Side-chain swaps in a nanobody against a bacterial globin

The target is a globin domain-containing protein from Pseudomonadota: MSPFMTKAPTSRPPTKAQLTAAEKWLMDINPDAAVLIESGWRAAIEAPGDFATDFYQNLFAAAPAVIELFSGDMTEQKGRLTHTLAETVVLIHNPKHLLLLLRASGVRHQHYQVKQAYFGAMRNILIDTIALRAGDSFTDEHRRAWEGFFDNMATVMQAGMAAAAKS

The starting binder is a nanobody of 118 residues: QVQLVESGGGLVQPGGSLRLSCVASGFISRRSAINWFRQAPGKEREFVAGVLWSDGTAYYADSVKGRFTVSRDDAKNTVYLQMNSLKPEDTGVYYCKRAFYLRRSDLWGQGTQVTVSS

Predicted starting complex, target first:
């Protein structure tokens, strides 16, 4: 085991301790972090163009193999991504509801376990796309807040995926 | 000015192994992907495997999963492609590409020949 094994989320199911910490982080979110998450999202979504289009173009440029995981018309996928992200940001102030959404989302995606393997790439490209679209207003503090938000949400989703896979 | 230099290609029998290197001569942004492509004679260049520079996340074309491994050495500005269980259809010129994906800016290496024949 590497002494630098600190990354979460991972492709492995989270431990009970990791899940508990992620749920607490979301339930008791730092108010300064919440402001940074909301302001970063607002700036990114208000920028010209379509957020989801930019995200998928950046993802496919970085990791071409991922294209094979997305069959059919990308229009539905783009709409779903933007809606889901907007919903999670709105729910930052209703963390019980956010946790329910995240657990349910994990359960629904159990049969897409291949997508879980690309989760790290999606995480990095998503935050980079937010930062690019938000421009100079997106600071290192915004990035850290988004990294925390994404990583804790992903931990809850991965726990739901793992639980569903056992059933 | 950044340059990518591939090395490690050669002639190998089916079932054999080769390790390719891609060395970058300058700074690699953490917002980069380093990807391997290959091109067989008369065919278009195709994706093989890649890695995100930020955290080493790797991804593979289906045709090479389980046989090829990509990795990076941040300290040496190097990406490796370990190729095992080589088949004749793996023959081609292997290129590394740095994709600075937020600016859609690509940089290609010169390529290294891999020949798998009995």
């Amino acid at each position: 085991m590497s002494p630098f094994m600190t990354k979460a989320p991972t492709s492995r199911p989270p431990t009970k301790a990791q899940l508990t910490a992620a749920e607490k982080w979301l339930m008791d979110i730092n108010p300064d972090a919440a402001v940074l998450i909301e302001s970063g999202w607002r700036a990114a979504i208000e920028a010209p163009g379509d957020f989801a289009t930019d995200f998928y173009q950046n993802l496919f440029a970085a990791a071409p193999a991922v294209i094979e995981l997305f069959s059919g018309d990308m229009t539905e996928q783009k709409g779903r991504l933007t809606h889901t992200l907007a919903e999670t940001v709105v729910l930052i102030h209703n963390p019980k509801h956010l946790l329910l959404l995240l657990r349910a989302s994990g359960v629904r995606h159990q049969h897409y376990q291949v997508k879980q393997a690309y989760f790290g790439a999606m995480r990095n490209i998503l935050i980079d796309t937010i930062a690019l679209r938000a421009g100079d207003s997106f600071t290192d503090e915004h990035r850290r807040a988004w990294e925390g938000f994404f990583d804790n949400m992903a931990t809850v989703m991965q726990a739901g995926m793992a639980a569903a896979a056992k059933s | 000015q950044v340059q990518l230099v591939e090395s490690g290609g050669g002639l190998v029998q089916p079932g054999g192994s080769l390790r390719l290197s891609c060395v970058a001569s300058g700074f690699i942004s953490r917002r980069s992907a380093i990807n391997w492509f290959r091109q067989a004679p008369g065919k278009e260049r195709e994706f093989v495997a890649g890695v995100l520079w930020s955290d080493g996340t790797a991804y593979y074309a289906d045709s090479v999963k389980g046989r090829f491994t990509v990795s990076r050495d941040d300290a040496k500005n190097t990406v490796y492609l370990q190729m095992n269980s080589l088949k004749p259809e793996d023959t081609g010129v292997y290129y590394c590409k740095r994709a600075f994906y937020l600016r859609r800016s690509d940089l290609w290496g010169q390529g290294t020949q891999v020949t798998v024949s009995s």

The site is mostly helical, taking in target residues from D54 to E68 and from K115 to L132, plus R143. It mixes small and nonpolar side chains, such as A62, A121 and I125, with polar ones, such as N58, N124 and D128. Numbering runs sequentially along each chain and follows no antibody scheme.

None of these binders has been made or tested, and all structures and outcomes are computed. Each step applies its swaps to the current lead, meaning the best design so far.

Is the interaction with the target likely to be reinforced by N35P?

Prediction: No, it is likely to be severely undermined. N35, in the binder's CDR1, hydrogen-bonds to the backbone of target A62, and the proline variant cannot be placed reliably on the target. Proline cannot donate that bond and also constrains the binder's backbone, either of which could explain the loss.

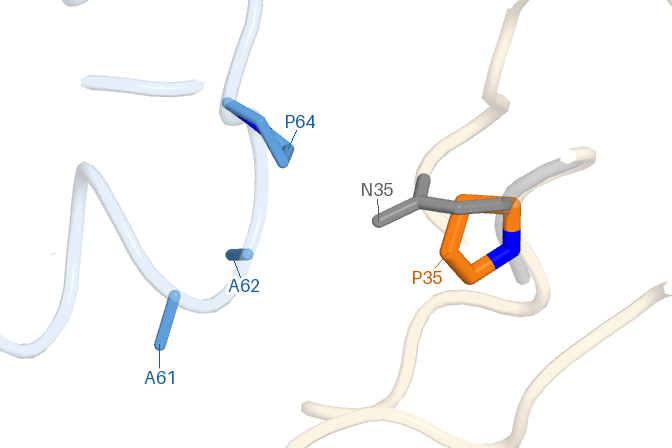
N35P laid onto the earlier pose, with the old side chain gray, the new one orange, and target A61, A62 and P64 blue. Here and below, any dashes link polar atoms that lie close in one sampled model; the description keeps to bonds found in a majority of the models.

Does L52A raise, lower or preserve binding to the target?

Prediction: It lowers modelled binding sharply. L52 in CDR2 rests against target A121 and N124, and with alanine there, no dependable complex emerges. A methyl group is probably too short to fill the space that leucine occupies.

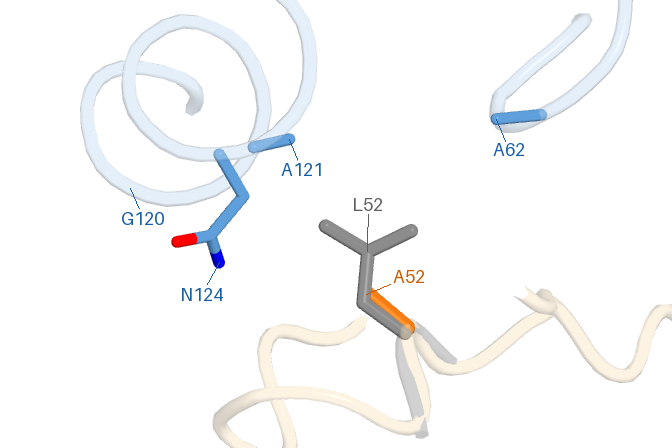
L52A overlaid on the earlier pose, beside target A62, G120, A121 and N124.

True or false: with Y101P and R104Y, the binder no longer binds as well as the current lead?

Prediction: True, it is expected to bind far less well. In CDR3, Y101 lies against target N58, A61, A62, I125 and D128 and hydrogen-bonds to D128, while R104 touches target Q57. The variant has no convincing bound position. Losing the broad tyrosine contact is a plausible cause, though the two swaps cannot be separated.

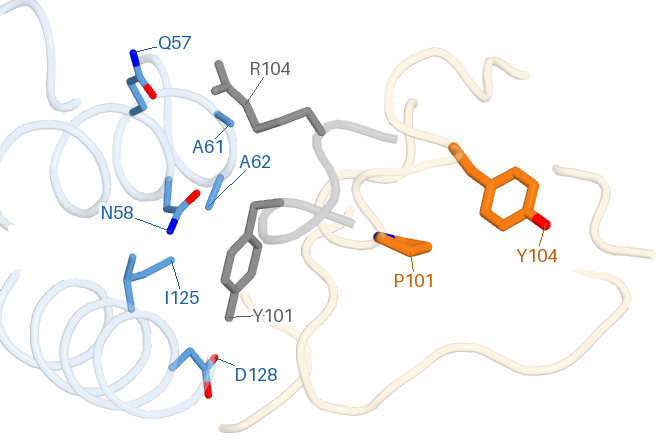
Y101P and R104Y overlaid on the earlier pose, near target Q57, N58, I125 and D128.

Is there any binding benefit from D55S with L102I?

Prediction: None, the pair is a predicted liability. D55 in CDR2 hydrogen-bonds to target N124, and L102 in CDR3 fits against target N58, D128 and L132. The variant's placement is uncertain. Serine may be too short for the bond, or isoleucine's branch near the backbone may fit poorly.

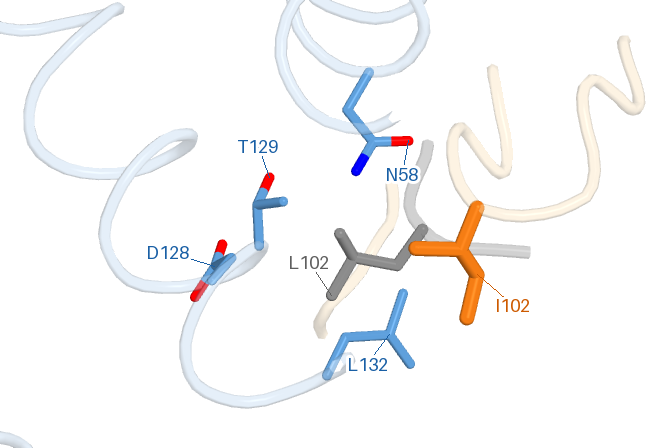
L102I with target N58, D128, T129 and L132.

Does binding get worse or better with R31Y?

Prediction: Better, most likely. R31 in CDR1 puts a positive charge near target R143. Y31 instead hydrogen-bonds to R143 and lays its ring against target D128 and L132, apparently trading repulsion for packing. Elsewhere, binder Y59 gains contact with target A121, the backbone of binder Y60 hydrogen-bonds to target Y118, and binder D62 forms a salt bridge with target K115. This variant replaces the starting design as the current lead.

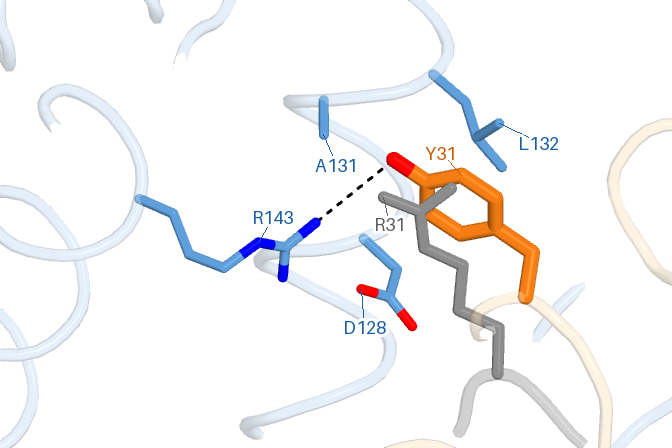
R31Y with target D128, A131, L132 and R143.

Are Y101W and R104T likely to reinforce the interaction?

Prediction: No, they are likely to weaken it greatly. Binder Y101 still packs broadly and hydrogen-bonds to target D128, and binder R104 now has a salt bridge to target D54 and hydrogen bonds to target Q57 and N58. The variant yields no trustworthy complex. Tryptophan is bulkier and lacks the hydroxyl, while threonine lacks arginine's reach and charge, so either could be responsible.

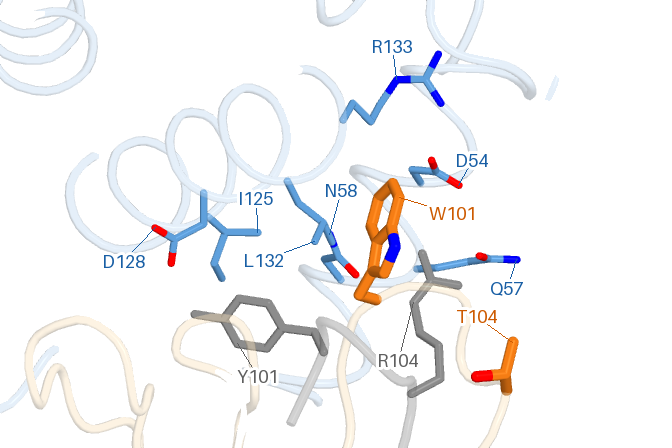
Y101W and R104T with target D54, Q57, N58, I125 and D128.

Do A33G and A99G together raise, lower or preserve binding?

Prediction: They lower computed binding. A33 in CDR1 sits against target A62, which G33 only grazes. Position 99 in CDR3 hardly reaches target A61 before or after. Binder N35 gains contact with target P64, but binder Y60 loses its backbone bond to target Y118. Reduced packing and a more flexible backbone may both contribute.

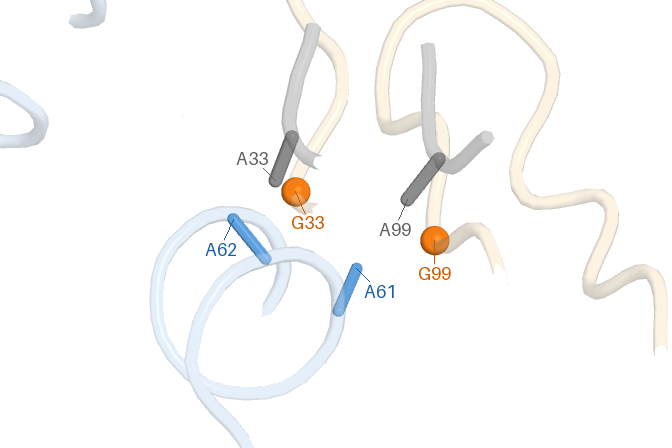
A33G and A99G with target A61 and A62.

True or false: K97Q with R104K leaves the binder weaker than the current lead?

Prediction: True, weaker binding is expected. Binder K97 only brushes target A61, whereas binder R104 engages target D54, Q57 and N58. The new contacts are too uncertain to describe. Lysine keeps the charge at 104 but may not reproduce the hydrogen bonds of arginine's forked tip. K97Q could also share the blame.

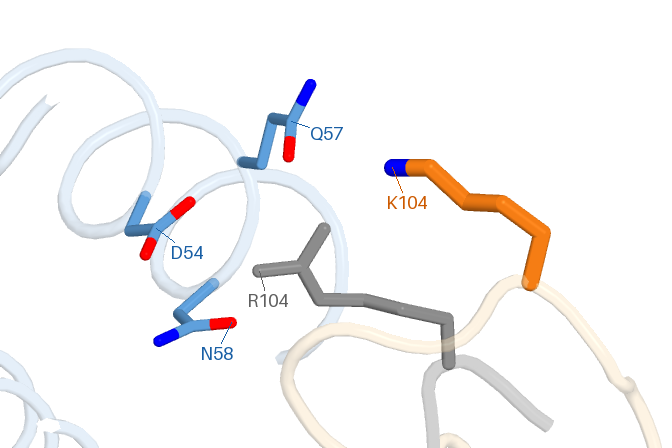
R104K with target D54, Q57 and N58.

Does any binding benefit come from R30L with L102W?

Prediction: None, they are a modelled liability. In the current lead, R30 in CDR1 forms a salt bridge with target D128 and lies against target R143 despite their like charges. L30 makes no lasting contact. Binder W102 keeps leucine's contact with target L132 and adds target D54 and R133. The lost salt bridge may outweigh the wider packing, or the large ring may itself fit poorly.

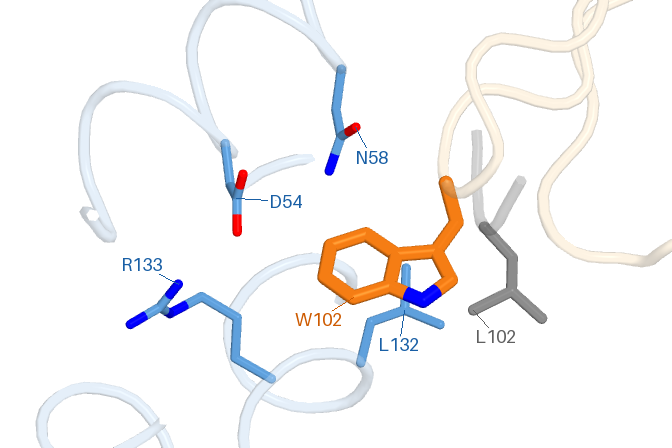
L102W with target D54, N58, L132 and R133.

Can you tell whether binding gets worse or better with Y31W and L52A?

Prediction: Much worse, most likely. Binder Y31 contacts target D128, L132 and R143, and binder L52 covers target A121, N124 and I125. The variant finds no reliable position. L52A was very damaging alone in the starting design and may suffice to explain this, so the step says little about tryptophan at 31.

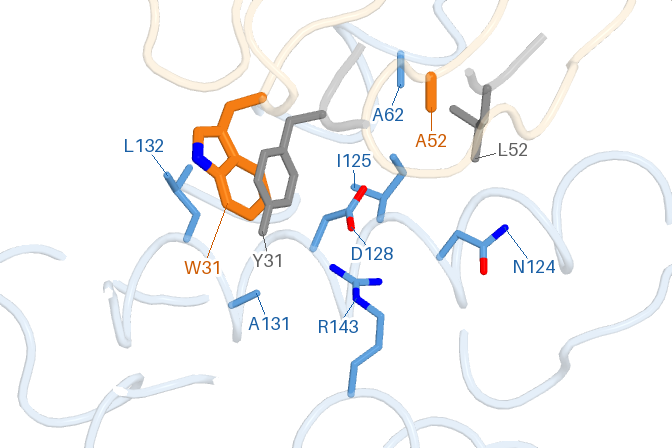
Y31W and L52A with target N124, I125, D128, L132 and R143.

Is A99V likely to reinforce the interaction?

Prediction: No, it likely leaves binding about as it is. Binder V99 packs against target A61, which alanine scarcely reaches, but binder Y101 loses its hydrogen bond to target D128. The gain and loss may cancel. The current lead keeps A99.

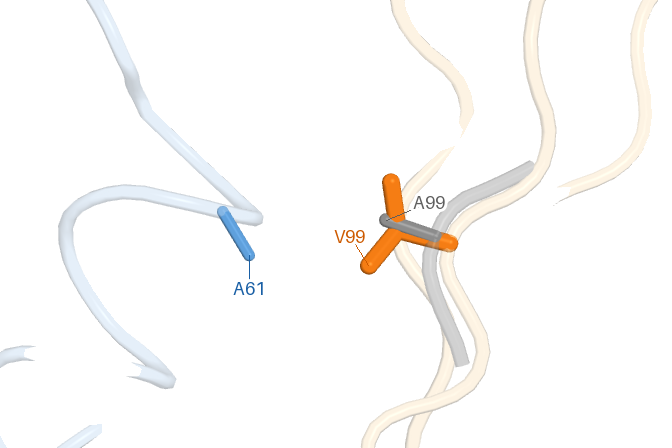
A99V with target A61.

Do L102R and R103T raise, lower or preserve binding?

Prediction: They raise modelled binding. Binder R102 rests on target L132 as leucine did, and neither arginine nor threonine at binder position 103 holds a steady contact. These contacts do not explain the gain, although moving a positive charge along CDR3 might suit the nearby acidic target residues. Both swaps join R31Y in the current lead.

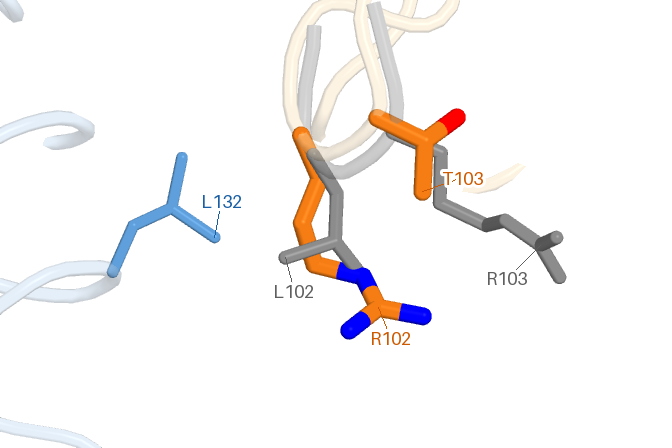
L102R and R103T with target L132.

True or false: with Y31R, the binder no longer binds as well as the current lead?

Prediction: True, computed binding falls steeply. Binder Y31 here lies against target D128 and L132, without its earlier bond to target R143. Restoring arginine leaves no credible complex. This suggests that the tyrosine's value lies more in ring packing and avoiding charge repulsion than in that hydrogen bond.

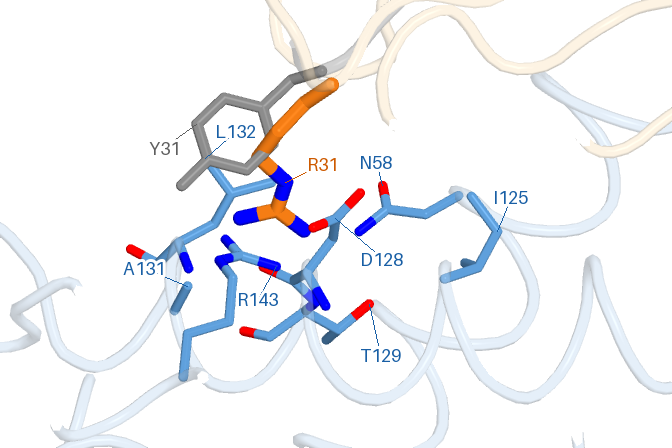
Y31R overlaid on the earlier pose, near target D128, L132 and R143.

Is there any binding benefit from A99V now that the current lead carries R102 and T103?

Prediction: None, it is a large predicted liability. Binder A99 still only skims target A61, and the valine variant cannot be positioned with confidence. The contacts do not show why a previously neutral swap now hurts, but its effect appears to depend on the rest of CDR3.

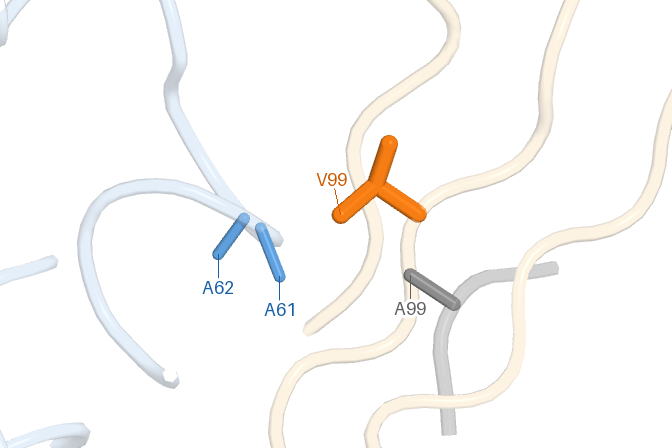
A99V with target A61 and A62.

Does binding get worse or better when A99V comes with F100D?

Prediction: Better, most likely. Binder V99 turns alanine's glancing touch on target A61 into packing, while neither F100 nor D100 in the binder makes lasting contact with the target. Only F100D separates this variant from the previous one, so it makes the difference when valine is present, perhaps through loop shape or charge. Its effect without valine is unknown. Both swaps are kept.

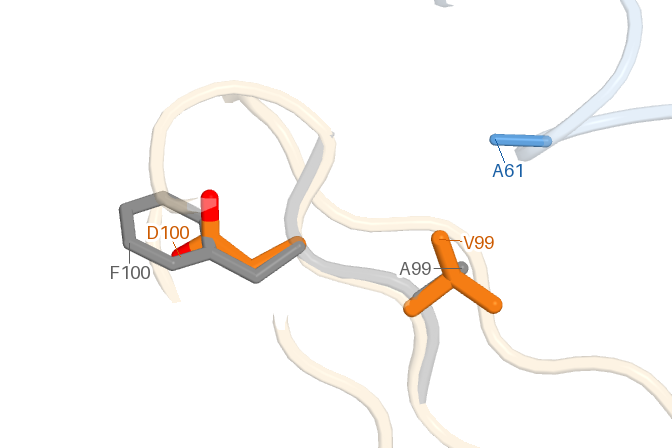
A99V and F100D with target A61.

The best design overall carries R31Y, A99V, F100D, L102R and R103T. Its interface is confidently modelled, and it is predicted to bind far better than the starting design.

Its sequence is: QVQLVESGGGLVQPGGSLRLSCVASGFISRYSAINWFRQAPGKEREFVAGVLWSDGTAYYADSVKGRFTVSRDDAKNTVYLQMNSLKPEDTGVYYCKRVDYRTRSDLWGQGTQVTVSS

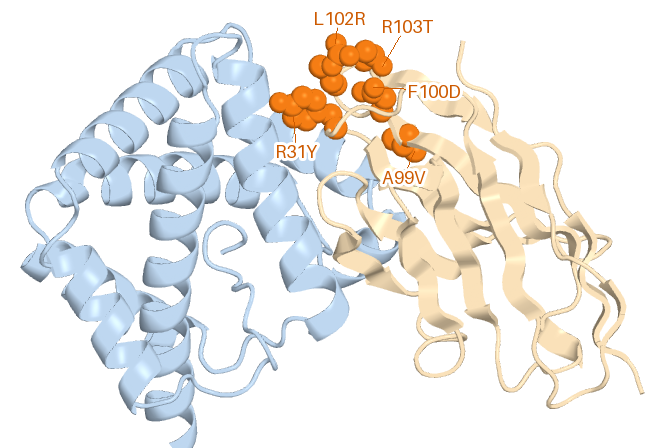
The final complex, with the target pale blue, the binder pale orange and the side chains that differ from the start as orange spheres.

What does this target want from a binder?

Around target D128 and L132, the predictions favor tyrosines at binder positions 31 and 101, with binder R30 supplying a salt bridge. Near target A62, they favor a small side chain and a hydrogen-bond donor, as binder A33 and N35 provide. Against target A121, N124 and I125, they favor leucine's nonpolar bulk at binder position 52. Binder D55 and R104 supply hydrogen bonds, to target N124 and to target Q57 and N58 respectively. Of these binder positions, only 31, 35 and 52 are tested by single swaps. Binder F47, T57, Y59, Y60 and D62 also contact the target but are never varied.

In CDR3, the predictions favor V99, D100, R102 and T103 as a set, and warn against adding V99 to R102 and T103 without D100. They also disfavor arginine at binder position 31, proline at 35 and alanine at 52, along with the paired glycines at 33 and 99 and every tested pair that replaces binder R30, D55, Y101 or R104.